A binder for this site on putative pterin-4-alpha-carbinolamine dehydratase faced a mixed chemical problem. Greasy helical side chains lay beside an exposed stretch of backbone, with both acidic and basic residues nearby. Covering such a surface means burying nonpolar groups while finding new partners for any polar groups stripped of their water.

The target sequence was: MPRLSEAEIAEQLAQRPDWSLENNEIVRTFRLANFPAAIAFVTHVAFLAEAAGHHPDIDIRYNRVRLALTTHDAGGLTEKDFALAAAIDEIMG

The starting binder was a 124-residue nanobody: QVQLQESGGGLVQAGGSLRLSCAASGRTSSLNTMGWFRQAPGKEREFVAAIQLRYGALYDADSVKGRFAISRDNAKNTVYLQMNSLKPEDTAVYYCAAASGRGPYDDEERYAYWGQGTQVTVSS

Structure prediction before any mutation:
């Protein structure tokens, strides 16, 4: 999977305003109602990630979940990162 | 159909607190989001806060961050807006809204169902 150019990344991020670019990763932080809800949300993300064969870094702090996506083998962002970000956004409706 | 009933509005001095409630009834199983909007006299209605009903994801407008908190009870049919450190500019009619569709959580067009509104007046 080829690494996206800066222009391609900008185009993708324009479509996904809740995600931000940080050090060759795209990142979104979710604030959930409580800790069990955060764990349930992360479990849903885990199923999406496994089905995609592509997995985010997940940081859980009580009710806050930070998801970070990058493609290590490509040394940057690829279409896989944005496809999974889109699927994760769909969880919220 | 879904019906929304707000309560808890009133008059409060600046720096004070109020808790608004919104009870949803009817065909609520298709709802994915409930939220609050407000409209001050002579201004357009603006987004305040929303909660996603499946996982409780929380959204709030920058103007109320740290002061207002949206939550819901365990029964899933009532949401609350806790309003602390109230300012005169928070004076408005507060509307509960509910959505079953998609779109940005702060976009009025996402929300198909609306309450009648409850007045909040913050005196200096």
């Amino acid at each position: 999977m080829p690494r996206l150019s800066e222009a391609e990344i900008a185009e993708q991020l324009a479509q996904r305003p809740d995600w931000s670019l940080e050090n060759n990763e795209i990142v979104r932080t979710f604030r959930l109602a409580n800790f069990p809800a955060a764990i349930a949300f992360v479990t849903h993300v885990a199923f999406l990630a496994e089905a995609a064969g592509h997995h985010p870094d997940i940081d859980i702090r009580y009710n806050r979940v930070r998801l970070a996506l990058t493609t290590h083998d490509a040394g940057g962002l690829t279409e896989k990162d944005f496809a999974l970000a889109a699927a994760i956004d769909e969880i919220m409706g | 159909q879904v019906q929304l009933q707000e309560s808890g509005g009133g008059l409060v001095q600046a720096g004070g607190s109020l808790r608004l409630s919104c009870a949803a009834s009817g065909r609520t199983s298709s709802l994915n989001t409930m939220g609050w909007f407000r409209q001050a006299p002579g201004k357009e209605r603006e987004f305040v806060a929303a909660i996603q009903l499946r996982y409780g994801a929380l959204y709030d407008a920058d103007s109320v961050k740290g002061r207002f908190a949206i939550s819901r009870d365990n029964a899933k049919n009532t949401v609350y807006l806790q309003m602390n450190s109230l300012k005169p500019e928070d004076t408005a009619v507060y509307y509960c809204a509910a959505a079953s569709g998609r779109g940005p959580y702060d976009d009025e067009e996402r929300y198909a169902y609306w309450g009648q509104g409850t007045q909040v007046t913050v005196s200096s």

All structures and binding outcomes here were computed, not measured. Residues are numbered sequentially along each chain, without an antibody numbering scheme.

In the starting model, the binder's CDR2 loop set Y55 against target A40, F41, H44 and I91, and Q52 and A57 against target M92. Binder G56 and L58 made backbone-to-backbone hydrogen bonds with target A33 and R31, respectively, and framework D60 formed a salt bridge with that same R31. From CDR3, R102 paired with target E90, and R110 hydrogen-bonded to the backbone of target G93. A script made each mutant from the running best, initially this starting design.

When Y59D was introduced, predicted binding weakened, and the swap was dropped. This CDR2 tyrosine had only grazed target R28, R31 and M92, and aspartate brushed R31 alone. Binder Q52 gained a hydrogen bond to the backbone of target I91, but binder K65 came close to the likewise positive target R31. Losing the ring or adding that repulsion may have outweighed the new bond.

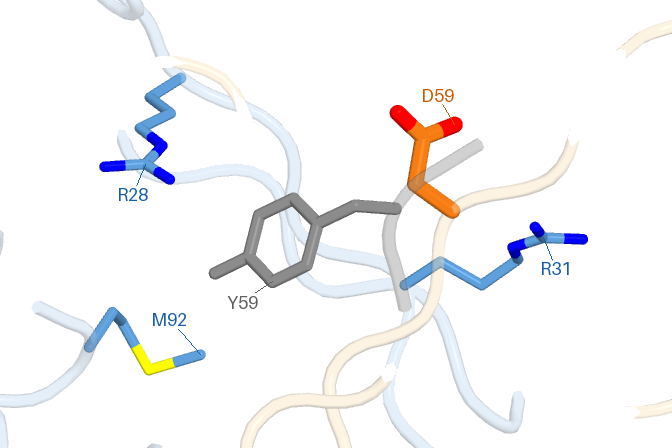
Y59D is shown with the old side chain in gray, the new one in orange, and target R28, R31 and M92 in blue. Throughout, dashed lines are the polar contacts of just the one model drawn; some don't hold up in repeat predictions, and the text doesn't count them.

With Q52Y, A57R and L58Q together, expected affinity fell sharply. The original CDR2 residues had rested against target M92, R31 and L32, whereas the mutant could not be placed reliably. Crowding around M92 or losing leucine's nonpolar surface could have been responsible, but no single swap could be blamed.

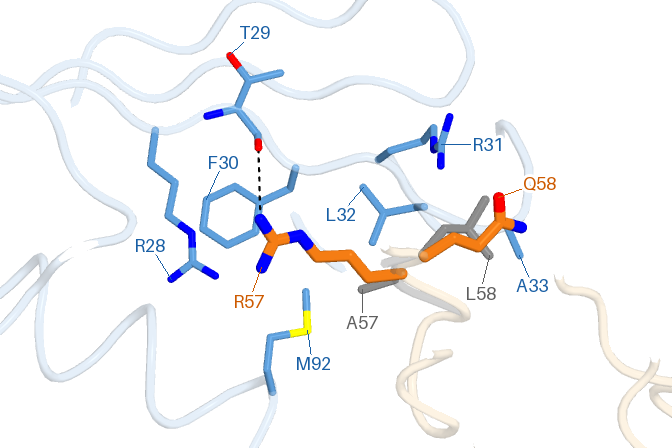
A57R and L58Q are shown beside target R28 through A33 and M92.

The Y55F mutant was compared with the running best, and its modelled binding was judged equivalent. Removing the hydroxyl cost the hydrogen bond to target H44, yet the ring still lay against target F41, H44 and I91, trading A40 for M92. Binder A57 lost its packing with M92, while binder Q52 bonded to that residue's backbone. The hydroxyl therefore seemed dispensable, though tyrosine stayed in the running best.

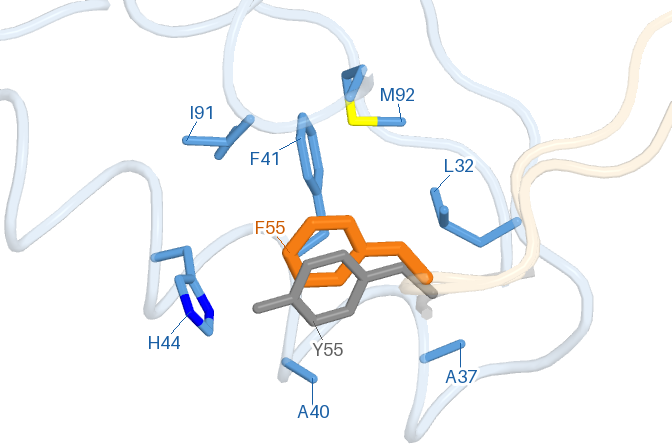
Y55F is shown among target A40, F41, H44, I91 and M92.

Consider Y55M, which badly hurt predicted binding. Where tyrosine had nestled against the target's helices, methionine left the binder without a dependable pose. Methionine is nonpolar but flexible, so the contrast with phenylalanine suggested that this patch needed a flat, rigid ring as well as a greasy surface.

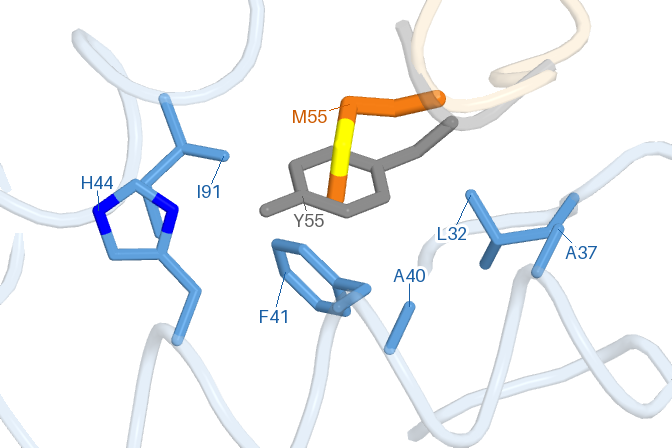
Y55M is shown with target A40, F41, H44 and I91.

The takeaway for Y105R was that predicted binding improved. The CDR3 tyrosine had made no consistent contact, whereas arginine formed a salt bridge with target D18 and a hydrogen bond to the backbone of target G93. Its long, positive side chain also approached target R28, but the new attractions apparently outweighed that repulsion. This mutant became the running best.

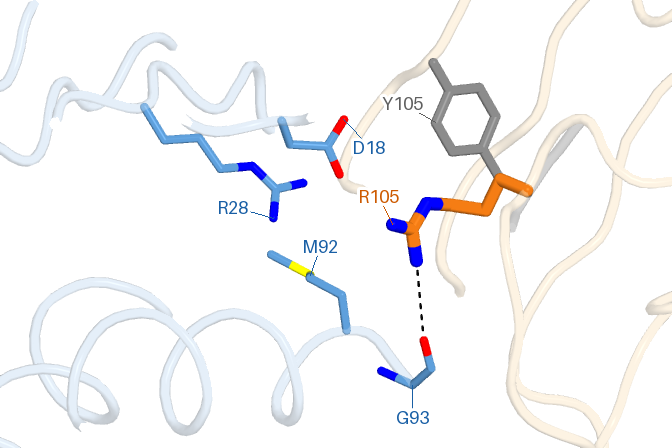
Y105R is shown near target D18, R28, M92 and G93.

When Y55F, Y59D and R102H were introduced together, modelled binding became far weaker. No trustworthy pose remained from which to read new contacts. Y55F alone had been neutral and Y59D harmful, while the shorter, mostly uncharged histidine would be a poor substitute in binder R102's salt bridge with target E90. Their shares of the loss could not be separated.

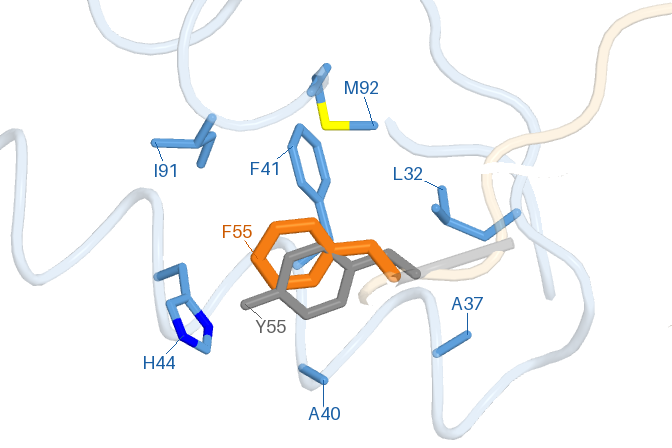
Y55F, one of the three swaps, is shown with target F41, H44, I91 and M92.

With R54Q, expected affinity stayed put. This CDR2 arginine had only skimmed target H44, and glutamine skimmed target I91 instead. Binder Q52 gained a hydrogen bond to the I91 backbone without evident benefit. The charge at binder position 54 seemed to matter little, and the swap was not kept.

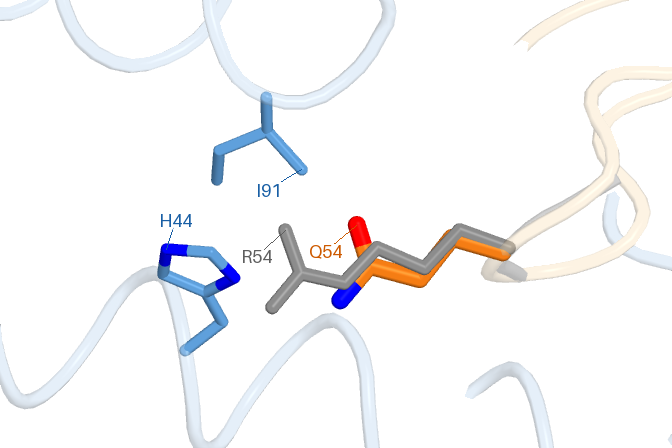
R54Q is shown beside target H44 and I91.

The Y59S mutant was predicted to bind worse than the running best. Tyrosine's light contacts with target R28 and M92 gave way to a light contact with target R31. Binder Q52 again bonded to the backbone of target I91, but binder R105 lost its salt bridge with target D18. The bulky ring may have helped position its neighbours in a way that a small serine could not.

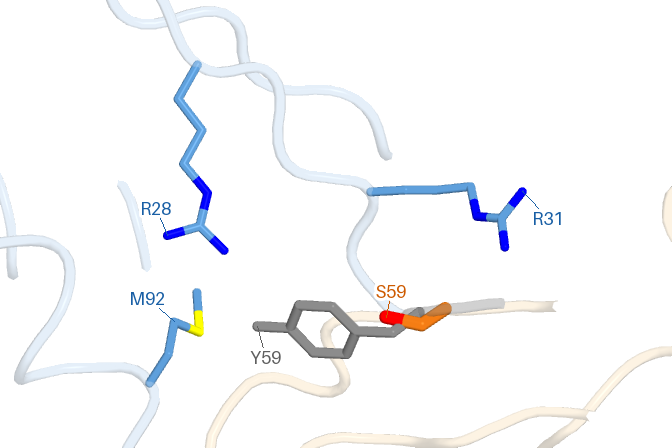
Y59S is shown with target R28, R31 and M92.

Turning to Y55N, the swap greatly harmed predicted binding. Tyrosine had both packed against the target's helices and hydrogen-bonded to target H44, but the mutant settled into no convincing arrangement. Asparagine can form hydrogen bonds too, so the likelier deficit was the broad nonpolar face of the ring.

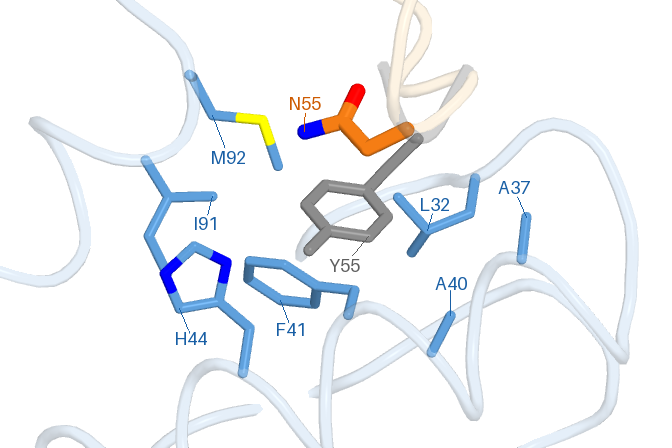
Y55N is laid onto the earlier design's pose, among target A40, F41, H44 and I91.

For Y59V, the upshot was that computed binding deteriorated. Like serine, valine exchanged glancing contacts with target R28 and M92 for one with R31, and the bridge from binder R105 to target D18 disappeared. New hydrogen bonds from binder Q52 and Y55 to the target backbone did not compensate. A nonpolar side chain was apparently not enough, and the lost bridge could not explain every result here, since Y59D had hurt before that bridge existed.

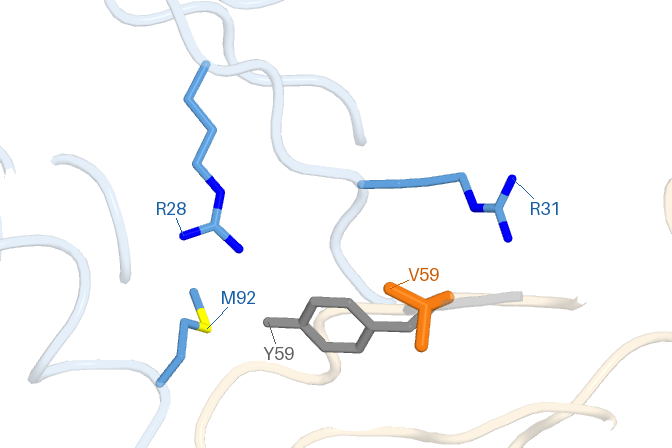
Y59V is shown near target R28, R31 and M92.

When A57W entered the running best's sequence, predicted binding was severely weakened. Alanine had tucked its methyl group against target M92, but with tryptophan the binder had no reliable placement. Position 57 sat between the two binder residues that paired with the target backbone, so a large ring there may have pried the chains apart.

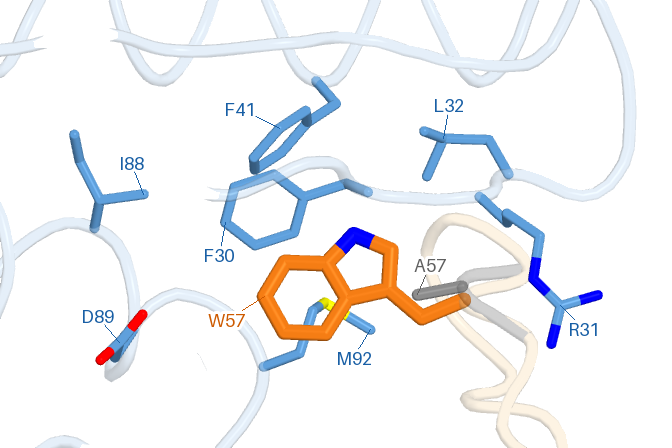
A57W is shown among target F30, L32, F41, I88 and M92.

In the case of A57M, expected affinity decreased. Methionine kept alanine's contact with target M92 and also reached target F30 and L32, so the contacts alone did not explain the loss. Taken with tryptophan, the result suggested a tight space where a flexible chain could fit only at some cost.

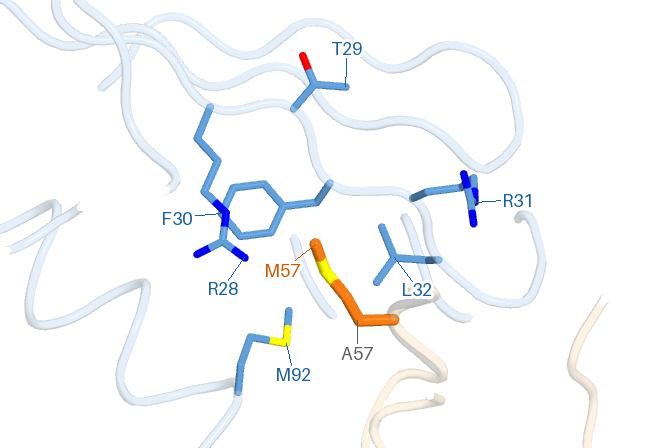
A57M is shown beside target F30, L32 and M92.

The mutant combining R54S, R102L and G103R was judged far worse in predicted binding. Serine merely brushed target I91, and leucine gave up the salt bridge to target E90. The new CDR3 arginine bridged to target D18 and D89, though close to the positive target R28. Binder L58 gained packing with target A33, while binder A57 lost it with target M92. The lost E90 pairing and the loss of glycine's backbone freedom were both plausible causes, but neither was tested alone.

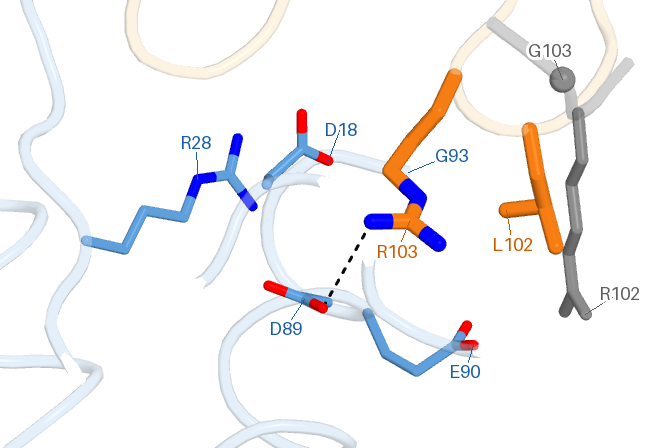
G103R and R102L are shown with the old binder laid onto the new pose, near target D18, R28, D89, E90 and G93.

Take Y55W, which did great damage to modelled binding. Tyrosine's seat against target A40, F41, H44 and I91 gave way to an uncertain pose. Tryptophan is also aromatic, but its fused rings were probably too large or the wrong shape for a space that accepted tyrosine and phenylalanine.

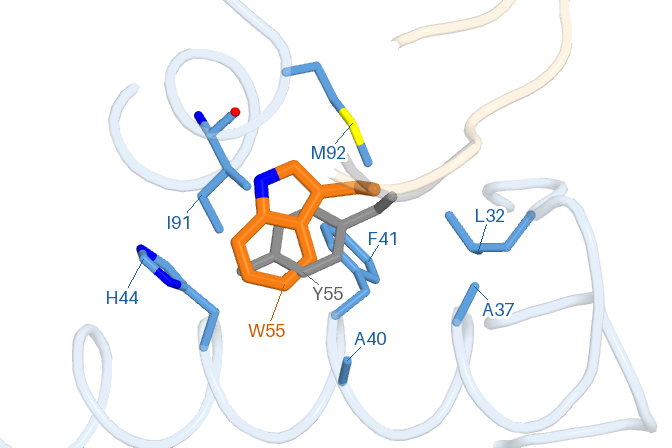
Y55W is shown with target A40, F41, H44 and I91.

The takeaway for L58Y was a gain in predicted binding. Tyrosine preserved leucine's backbone pairing with target R31 and its packing against R31 and L32, while adding a further hydrogen bond to R31 and one to target N63. Binder Y55 also gained a backbone bond with target A33. A ring with a polar tip seemed to suit this partly greasy, partly polar edge, and L58Y joined Y105R in the running best.

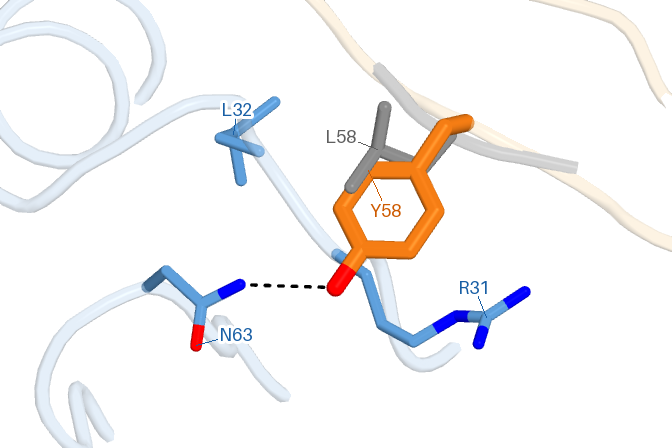
L58Y is shown against target R31, L32 and N63.

When T33A, Q52I and R54L were introduced together, predicted binding improved. In CDR1, alanine lost threonine's faint contact with target M92. Isoleucine still packed against M92 but gave up the hydrogen bond that glutamine had by then made to the backbone of target I91. Leucine grazed I91 where arginine had grazed target H44. A greasier CDR2 may have been cheaper to bury, although no swap was isolated. All three were carried forward.

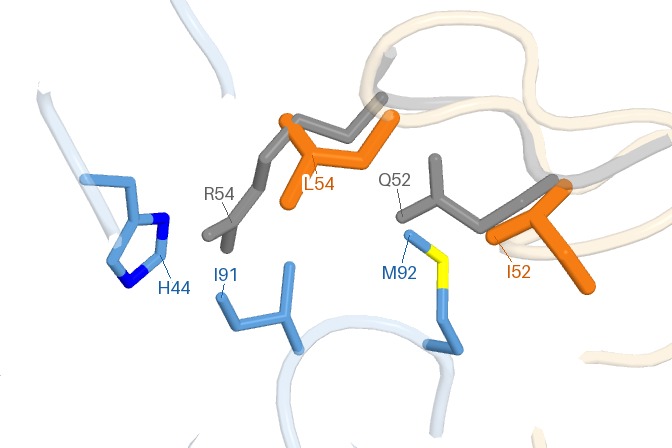
Q52I and R54L are shown with target H44, I91 and M92.

With S100T, expected affinity was essentially unchanged. Neither serine nor threonine at this CDR3 position kept in contact with the target, so the added methyl group presumably had nothing to engage. Serine was retained.

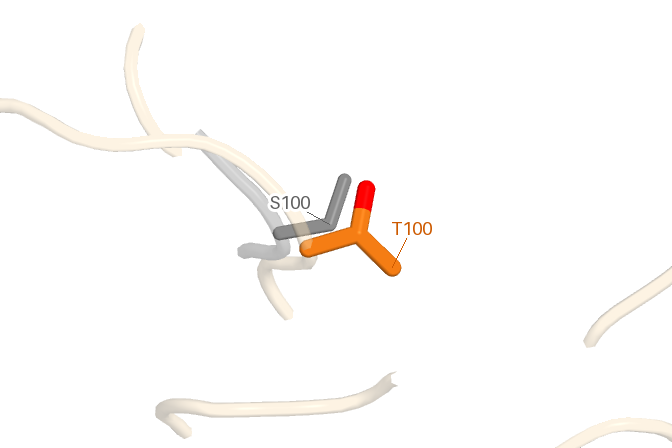
S100T is shown with no target residue close enough to be drawn.

The A112D mutant was judged about equal to the running best in modelled binding. This CDR3 position made no lasting target contact before or after the swap, and the new negative charge probably remained in water. The swap was not kept.

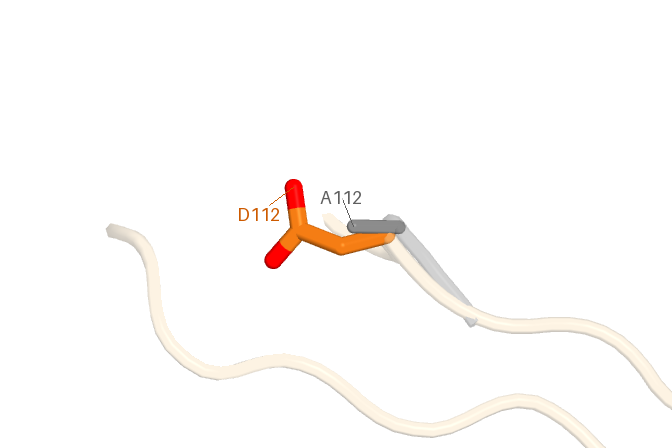
A112D is shown without target residues, as none lay near enough to draw.

Consider Y55W again, now in the updated running best, where it hurt predicted binding severely. Tyrosine had supplied its helical packing, a hydrogen bond to target H44 and a backbone bond to target A33, but the mutant had no credible pose. The neighbouring swaps had apparently made no room for the larger ring.

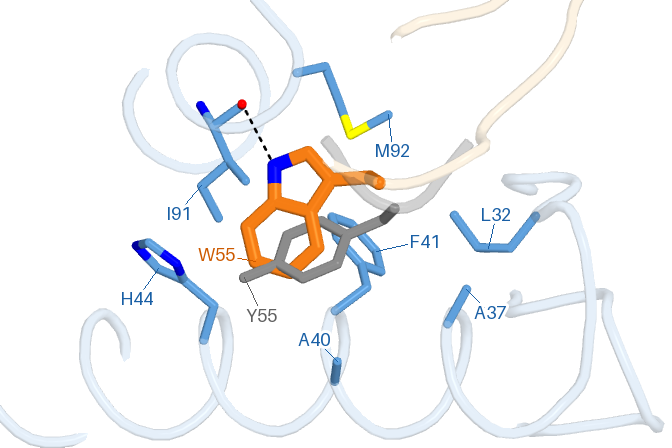
Y55W is shown in the updated binder, among target L32, A40, F41, H44 and I91.

The overall best design carried T33A, Q52I, R54L, L58Y and Y105R. It had a confidently modelled interface and was predicted to bind far better than the starting nanobody.

Its sequence was: QVQLQESGGGLVQAGGSLRLSCAASGRTSSLNAMGWFRQAPGKEREFVAAIILLYGAYYDADSVKGRFAISRDNAKNTVYLQMNSLKPEDTAVYYCAAASGRGPRDDEERYAYWGQGTQVTVSS

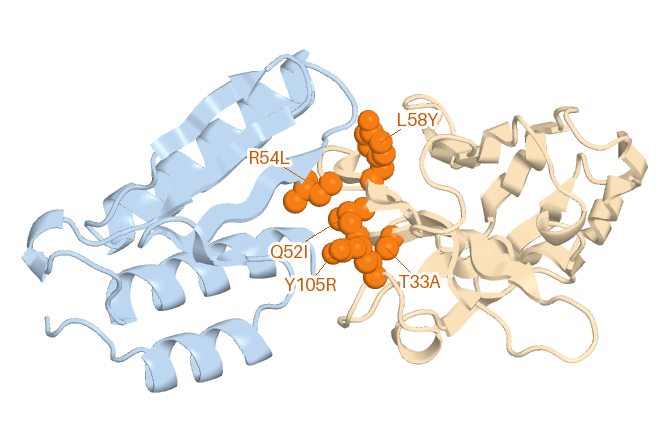
The whole final complex is shown with the target in pale blue, the binder in pale orange, and the side chains that differ from the start as orange spheres.

The predictions favored a binder anchored through CDR2. Binder position 55 needed a single aromatic ring, tyrosine or phenylalanine, against target F41, H44 and I91. A small alanine suited position 57, between the backbone bonds made by binder G56 and Y58, and tyrosine at 58 added a link to target N63. Nonpolar residues at binder 52 and 54 were favored as a package with T33A. Binder Y59 was worth keeping despite its slight early contacts, and in the final model it hydrogen-bonded to target R28.

Around that core, the favored design matched charges, pairing binder D60 with target R31, binder R102 with target E90, and binder R105 with target D18. The predictions argued against a non-aromatic or oversized residue at binder 55, extra bulk at 57, smaller replacements at 59 and, more tentatively, giving up R102. Swaps at 100 and 112, which made no steady contact with the target, offered no predicted gain.